Substitutions in a minibinder against a Streptomyces beta-propeller protein

The target was a PQQ-binding-like beta-propeller repeat protein from Streptomyces, possibly a single domain of it.

Target sequence: MGADGTLRRLFPHSWVPQEHHFGGPAVEIGQSLVYAGTVHHGHGLQPGGAYVVRRSLNGAVQWEYRTDHPATALDADEETVYVAYNSGALTALDADNGSMRWHTELEVDGVPTTALSLAVAPRGHLLVGTVDGRILECSVRQ

Starting binder sequence: KTRKVKVEFYFEKAGEKEASEKMAEFEFPEETAKSLERLQKEAEGDDELRAALSKAVIQLLKANGFRFVS

Modelled complex:
């Protein structure tokens, strides 16, 4: 099926003709690519239509994490994938299997915010650039 | 209110990190400038933190359309 048939290699689980995928942030770790995206049905994002996926560079899907909100920022090290979402959430996913280690909601001075940038820093910290213009140094590991 | 902060940009090469010769000055909102200046001081002698800070600032500038440039 030409233009209305979705490329099967781009789907995390299976080919579905009415699904449309849109890209998000990405990072390389090891010989893998970790990236976020969304899948839409009938031109709308549905619950569970956002994802973070790790694929080897040869294309094999290693894991997928599904969520309701598109990622706004992503960074990773060899152990952990950090993902921020347009909801203001921040999650840490196990880099090897995609399971969620923890989840939090971002606030600055008690006010909810959204991360626009993430950078893994040394000594168990994560730098978080927020939509309100701050750069936070968050302790995310011991 | 804004103020100017000098930023050093890092670019990775072939498994190594190389400090960029590019130092650029950008205007940032006061709270952003405070955060950035504190982290820059903390990063003195800490190549990994400097690289992480560079990455975070680049992403932030891109997200805001370089609203923090000057």
């Amino acid at each position: 099926m030409g233009a209305d048939g979705t490329l099967r290699r781009l789907f995390p689980h299976s080919w579905v003709p009415q699904e449309h995928h849109f890209g998000g942030p990405a990072v390389e770790i090891g010989q893998s690519l970790v990236y976020a995206g969304t899948v839409h049905h009938g031109h709308g994002l549905q619950p569970g239509g956002a994802y973070v996926v790790r694929r080897s560079l040869n294309g094999a899907v290693q894991w997928e994490y599904r969520t309701d909100h598109p990622a706004t920022a992503l960074d990773a090290d060899e152990e952990t994938v950090y993902v921020a979402y347009n909801s203001g959430a921040l999650t840490a996913l196990d880099a090897d299997n995609g399971s969620m280690r923890w989840h939090t909601e971002l606030e600055v001075d008690g006010v909810p915010t959204t991360a626009l940038s993430l950078a893994v820093a040394p000594r168990g910290h994560l730098l978080v650039g927020t939509v309100d213009g701050r750069i936070l140094e968050c302790s995310v590991r011991q | 209110k804004t103020r100017k902060v000098k930023v050093e940009f890092y670019f990775e090469k072939a498994g190594e990190k190389e400090a960029s010769e590019k130092m650029a000055e950008f205007e940032f909102p006061e709270e952003t400038a405070k955060s950035l200046e504190r982290l820059q001081k903390e990063a003195e002698g800490d190549d990994e933190l400097r690289a992480a800070l560079s990455k975070a600032v680049i992403q932030l500038l891109k997200a805001n359309g370089f609203r923090f440039v000057s």

All structures were predicted, and every binding outcome was computed from them rather than measured.

The A56V design outperformed the starting binder in predicted binding and became the current lead. In the binder's second helix, Val56 kept alanine's backbone hydrogen bond to target Ser117 and its contact with target Leu127, while also resting against Ser117. The branched side chain probably filled spare room. Elsewhere, binder Ser35 gained a hydrogen bond to the backbone of target Ile135, and binder Glu31 eased away from target Arg134.

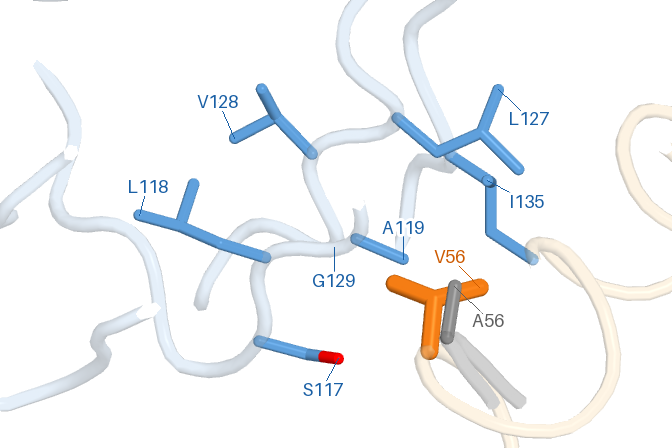
A56V near target Ser117 and Leu127, with the old side chain gray, the new one orange and target residues blue. Here and below, any dashes link polar atoms that lie close in one sampled model; the text goes by what most predictions agree on, which may be fewer bonds.

For E12L+R50K, the computed verdict was neutral, and the current lead stayed. Neither binder position, 12 in a loop or 50 in the second helix, engaged the target before or after.

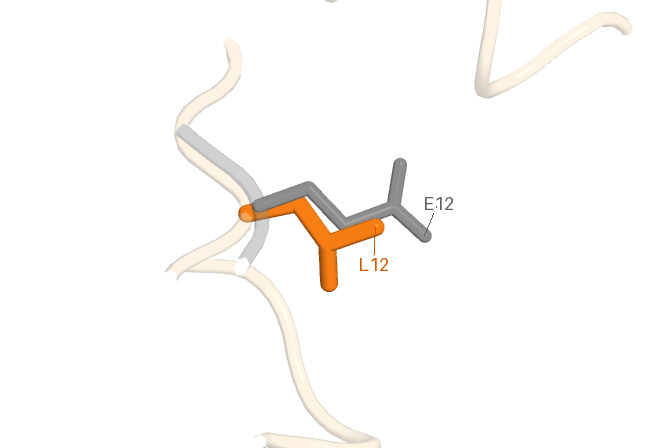
E12L, with no target residue close enough to draw.

With D46F+Q59F, predicted binding deteriorated sharply, and the pair was dropped. Binder loop residue Asp46 had formed a salt bridge with target Arg123, and Gln59 in the second helix had lain against target Ser117. The new complex could not be modelled reliably, so lost charge pairing and excess bulk were only possible explanations.

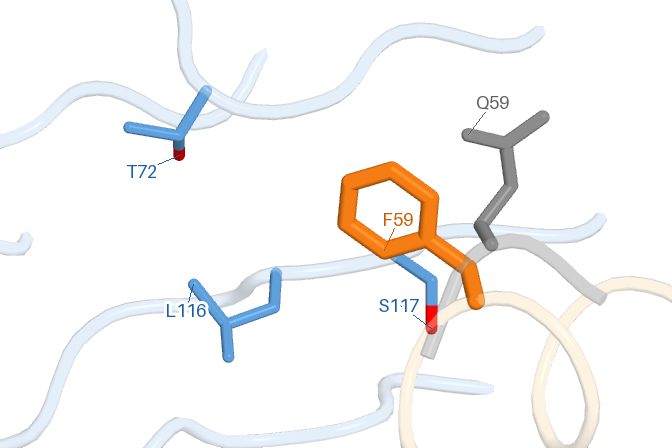
Q59F near target Thr72, Leu116 and Ser117.

Once E31K+Q59G was introduced, the modelled interaction strengthened, and both substitutions were kept. Lys31 in the binder's first helix leaned on target Arg134, which glutamate had only grazed, although this brought two positive charges together. Binder Gly59 gave up most of glutamine's contact with target Ser117. These contacts did not readily explain the gain.

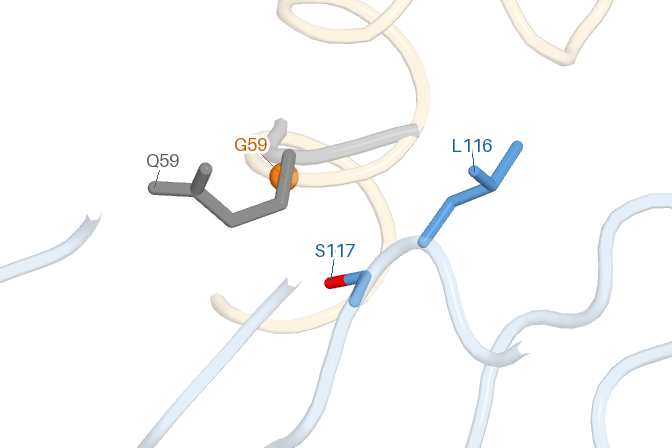
Q59G beside target Leu116 and Ser117.

E8D+K34E+L49K+N64M was predicted to enhance affinity and became the current lead. Leu49 in the binder's second helix had touched target Pro122 and Leu127. Lysine kept the proline contact and exchanged the other for a salt bridge with target Glu137, a role suited to its long carbon chain and charged tip. The other substituted positions made no stable contact, so the bridge was a plausible cause, though it was never tested alone.

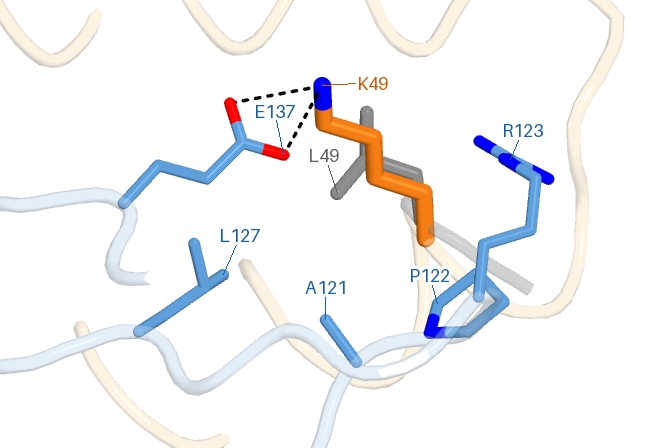
L49K among target Pro122, Arg123, Leu127 and Glu137.

With E42N+G59I+A63L built in, the binder was expected to be a far looser partner, and the design was discarded. It had no dependable placement on the target. Removing the charge of binder Glu42, in the first helix near target Glu137, might have eased repulsion, but larger side chains at binder positions 59 and 63 may have crowded target Leu116 and Ser117.

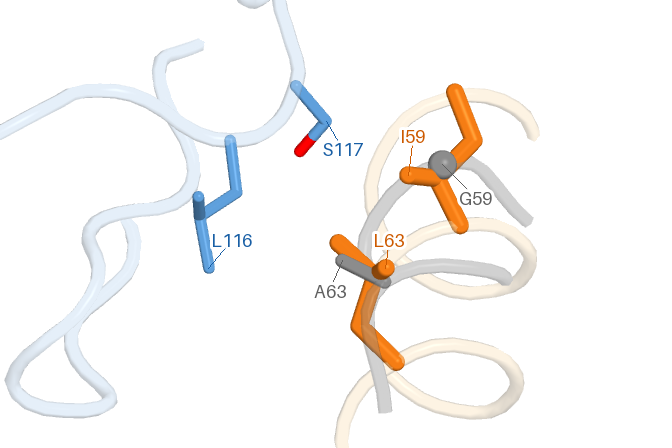
G59I+A63L beside target Leu116 and Ser117.

The D46K+E48F+K49Q+K55Q design fell far short of the current lead in predicted binding and was set aside. It removed the salt bridges from binder Asp46, Lys49 and Lys55 to target Arg123, Glu137 and Asp75, respectively, and put a ring where binder Glu48 had met target Pro122. Lost charge complementarity was a likely reason, but the model was too uncertain to show new contacts.

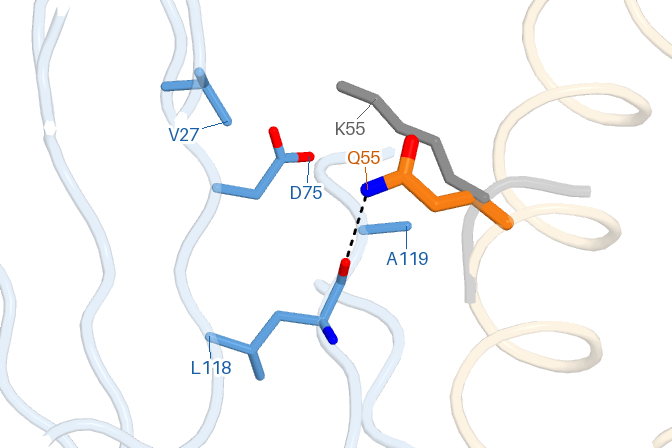
K55Q near target Asp75, Leu118 and Ala119.

K4R received a neutral computed verdict and was not kept. This position in the binder's first strand stayed positively charged and out of the interface.

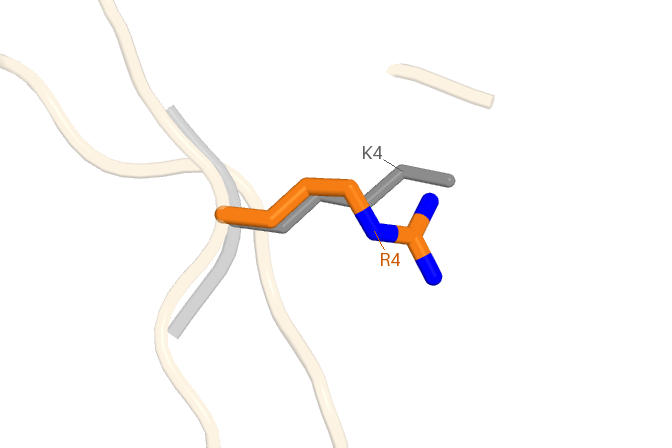
K4R, with no target residue within drawing range.

With R38K, predicted binding was essentially unchanged, as was the choice of current lead. Arg38 in the binder's first helix had only brushed target Ile135, so little was apparently lost when lysine made no lasting contact.

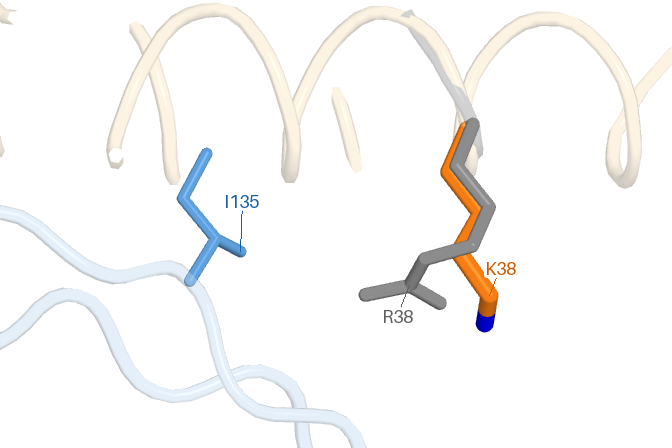
R38K near target Ile135.

Once G59Q restored the original glutamine, the modelled interaction weakened, so glycine stayed. Binder Gln59 lay against target Ser117 and hydrogen-bonded to the backbone of target Leu118, but binder Val56 lost contact with target Val128. This isolated reversal suggested that glycine let the helix seat better, consistent with the poor showing of the designs containing phenylalanine or isoleucine here.

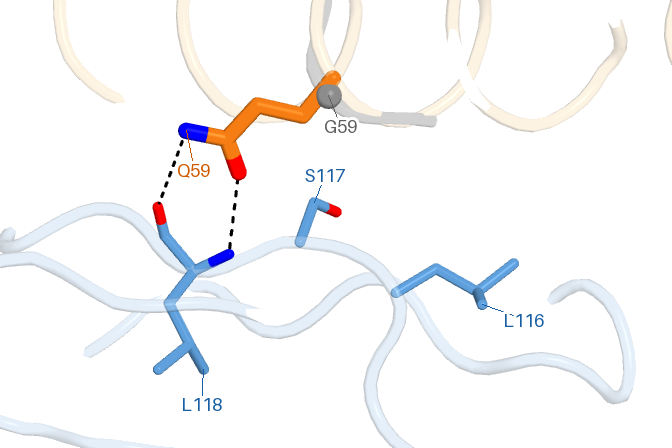
G59Q beside target Leu116, Ser117 and Leu118.

T32A+E48K+L60F was an affinity-enhancing change in the predictions and was carried forward. In the binder's second helix, Leu60 had contacted target Leu116, Gly129 and Ile135. Phe60 instead covered target Gly129 and Gly133 and made a backbone hydrogen bond to target Ser117. Glycines leave backbone exposed, which may suit a flat ring. Ala32 in the first helix lost threonine's side-chain hydrogen bond to target Gly133, kept the backbone one, and settled against target Arg134 and Ile135. Binder Lys48 touched target Pro122 as glutamate had. No substitution could be credited separately.

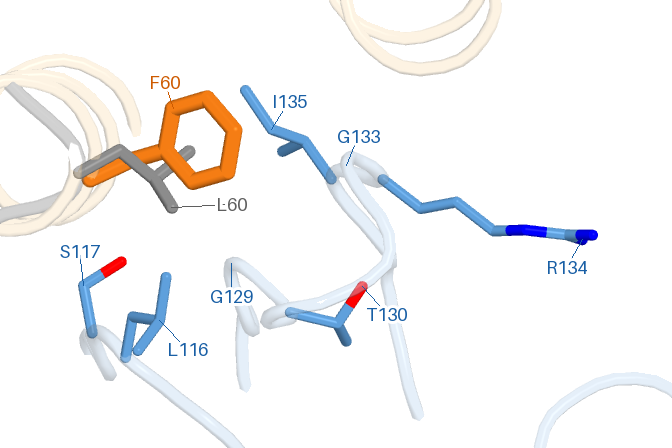
L60F among target Leu116, Ser117, Gly129, Gly133 and Ile135.

Engineering in F28A+P29A+E42F gave a much looser predicted partner, which was rejected. In the binder's second strand, Pro29 had rested on target Gly133, while Phe28 had no regular target contact and may have supported the fold. Phe42 added bulk to the binder where glutamate had faced target Glu137. Without a trustworthy model of the complex, the cause remained open.

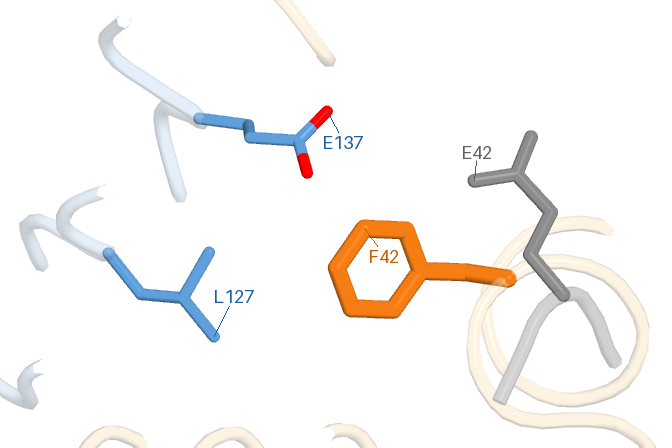
E42F near target Leu127 and Glu137.

The K55N+A63I design underperformed the current lead in computed binding and was dropped. Short, neutral Asn55 lost the binder's salt bridge to target Asp75 and scarcely reached target Ala119. Binder Ile63 still touched target Leu116, but binder Phe60 lost its hydrogen bond to target Ser117. Either loss could have outweighed the contacts gained elsewhere.

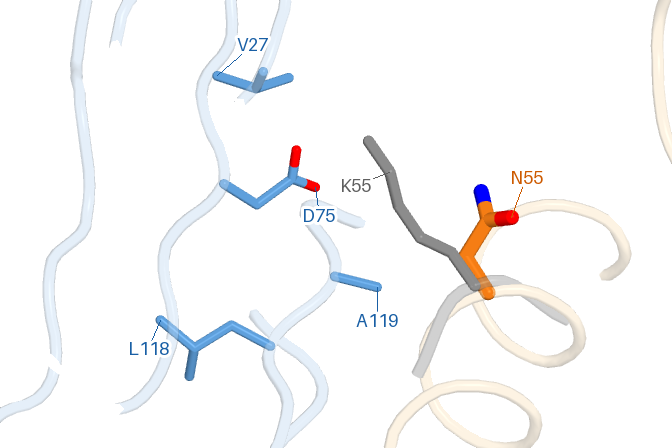
K55N near target Asp75 and Ala119.

For L36V+L61A, the computed verdict was a gain, making it the current lead. Val36 in the binder's first helix largely withdrew from target Ile135, while binder Ser35 and Phe60 gained contact with that residue. Binder position 61, in the second helix, stayed off the interface. The smaller side chains may have let their neighbours fit more closely.

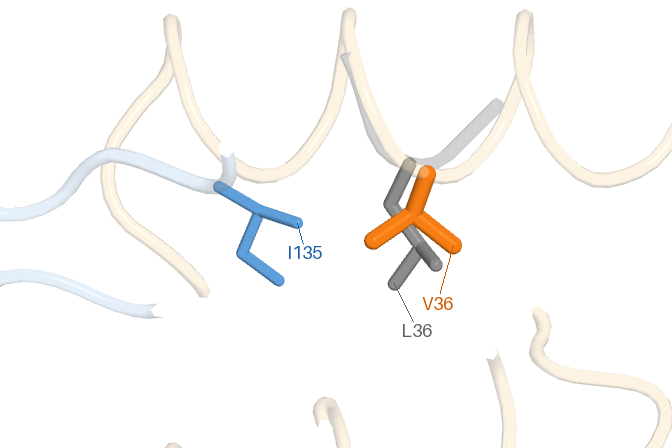
L36V beside target Ile135.

With S35T, predicted binding held about level, and serine was retained. Thr35 in the binder's first helix still touched target Ile135 but lost the hydrogen bond to its backbone, and binder Ala32 lost its bond to target Gly133. The contacts did not explain why this cost so little.

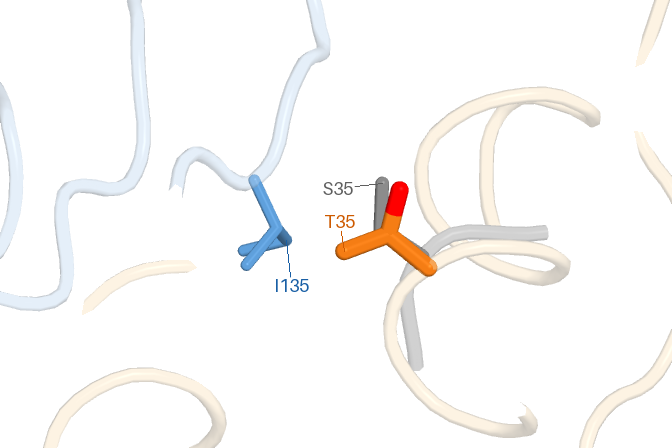
S35T beside target Ile135.

Once E12P+M23T was introduced, the predicted interaction strengthened, and both substitutions were kept. Neither binder position, in a loop and the second strand respectively, held a target contact before or after. Proline may have stiffened the loop, but the contacts offered no explanation.

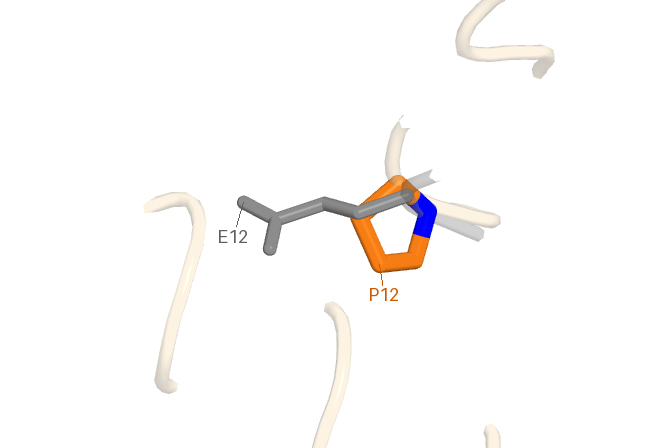
E12P, with no target residue near enough to show.

That design was the best overall, with a confidently modelled interface and far better predicted binding than the start. It carried E8D+E12P+M23T+E31K+T32A+K34E+L36V+E48K+L49K+A56V+Q59G+L60F+L61A+N64M.

Final binder sequence: KTRKVKVDFYFPKAGEKEASEKTAEFEFPEKAAESVERLQKEAEGDDKKRAALSKVVIGFAKAMGFRFVS

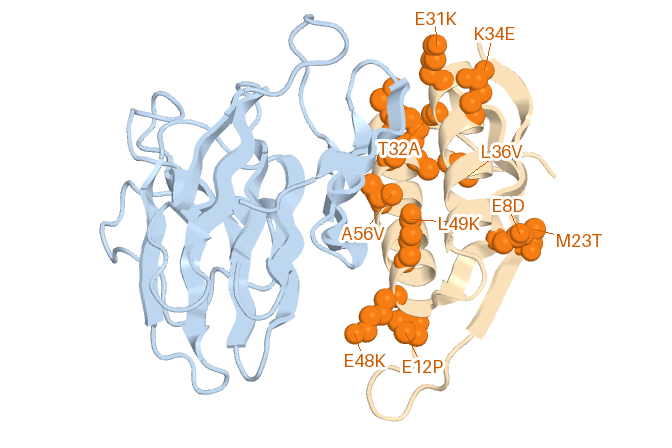
The final complex, with the target pale blue, the binder pale orange and side chains that differ from the start as orange spheres.

Against this target, the predictions favored a hydrophobic centre on the binder's second helix: Leu53 and Val56 over target Leu127, Phe60 across target Gly129, Gly133 and Ile135, and Ala63 and Met64 beside target Leu116. Valine at binder position 56 and glycine at 59 had the clearest support, each from a single substitution. Modest side chains at binder positions 32, 35 and 36 suited the surroundings of target Ile135.

Around that centre, the predictions favored an acid at binder position 46 for target Arg123, and lysines at 49 and 55 for target Glu137 and Asp75. The changes to avoid, judged mostly from combined substitutions, were removing those charges, enlarging binder residues 59 or 63, and trimming binder Phe28 and Pro29 while adding a ring at 42.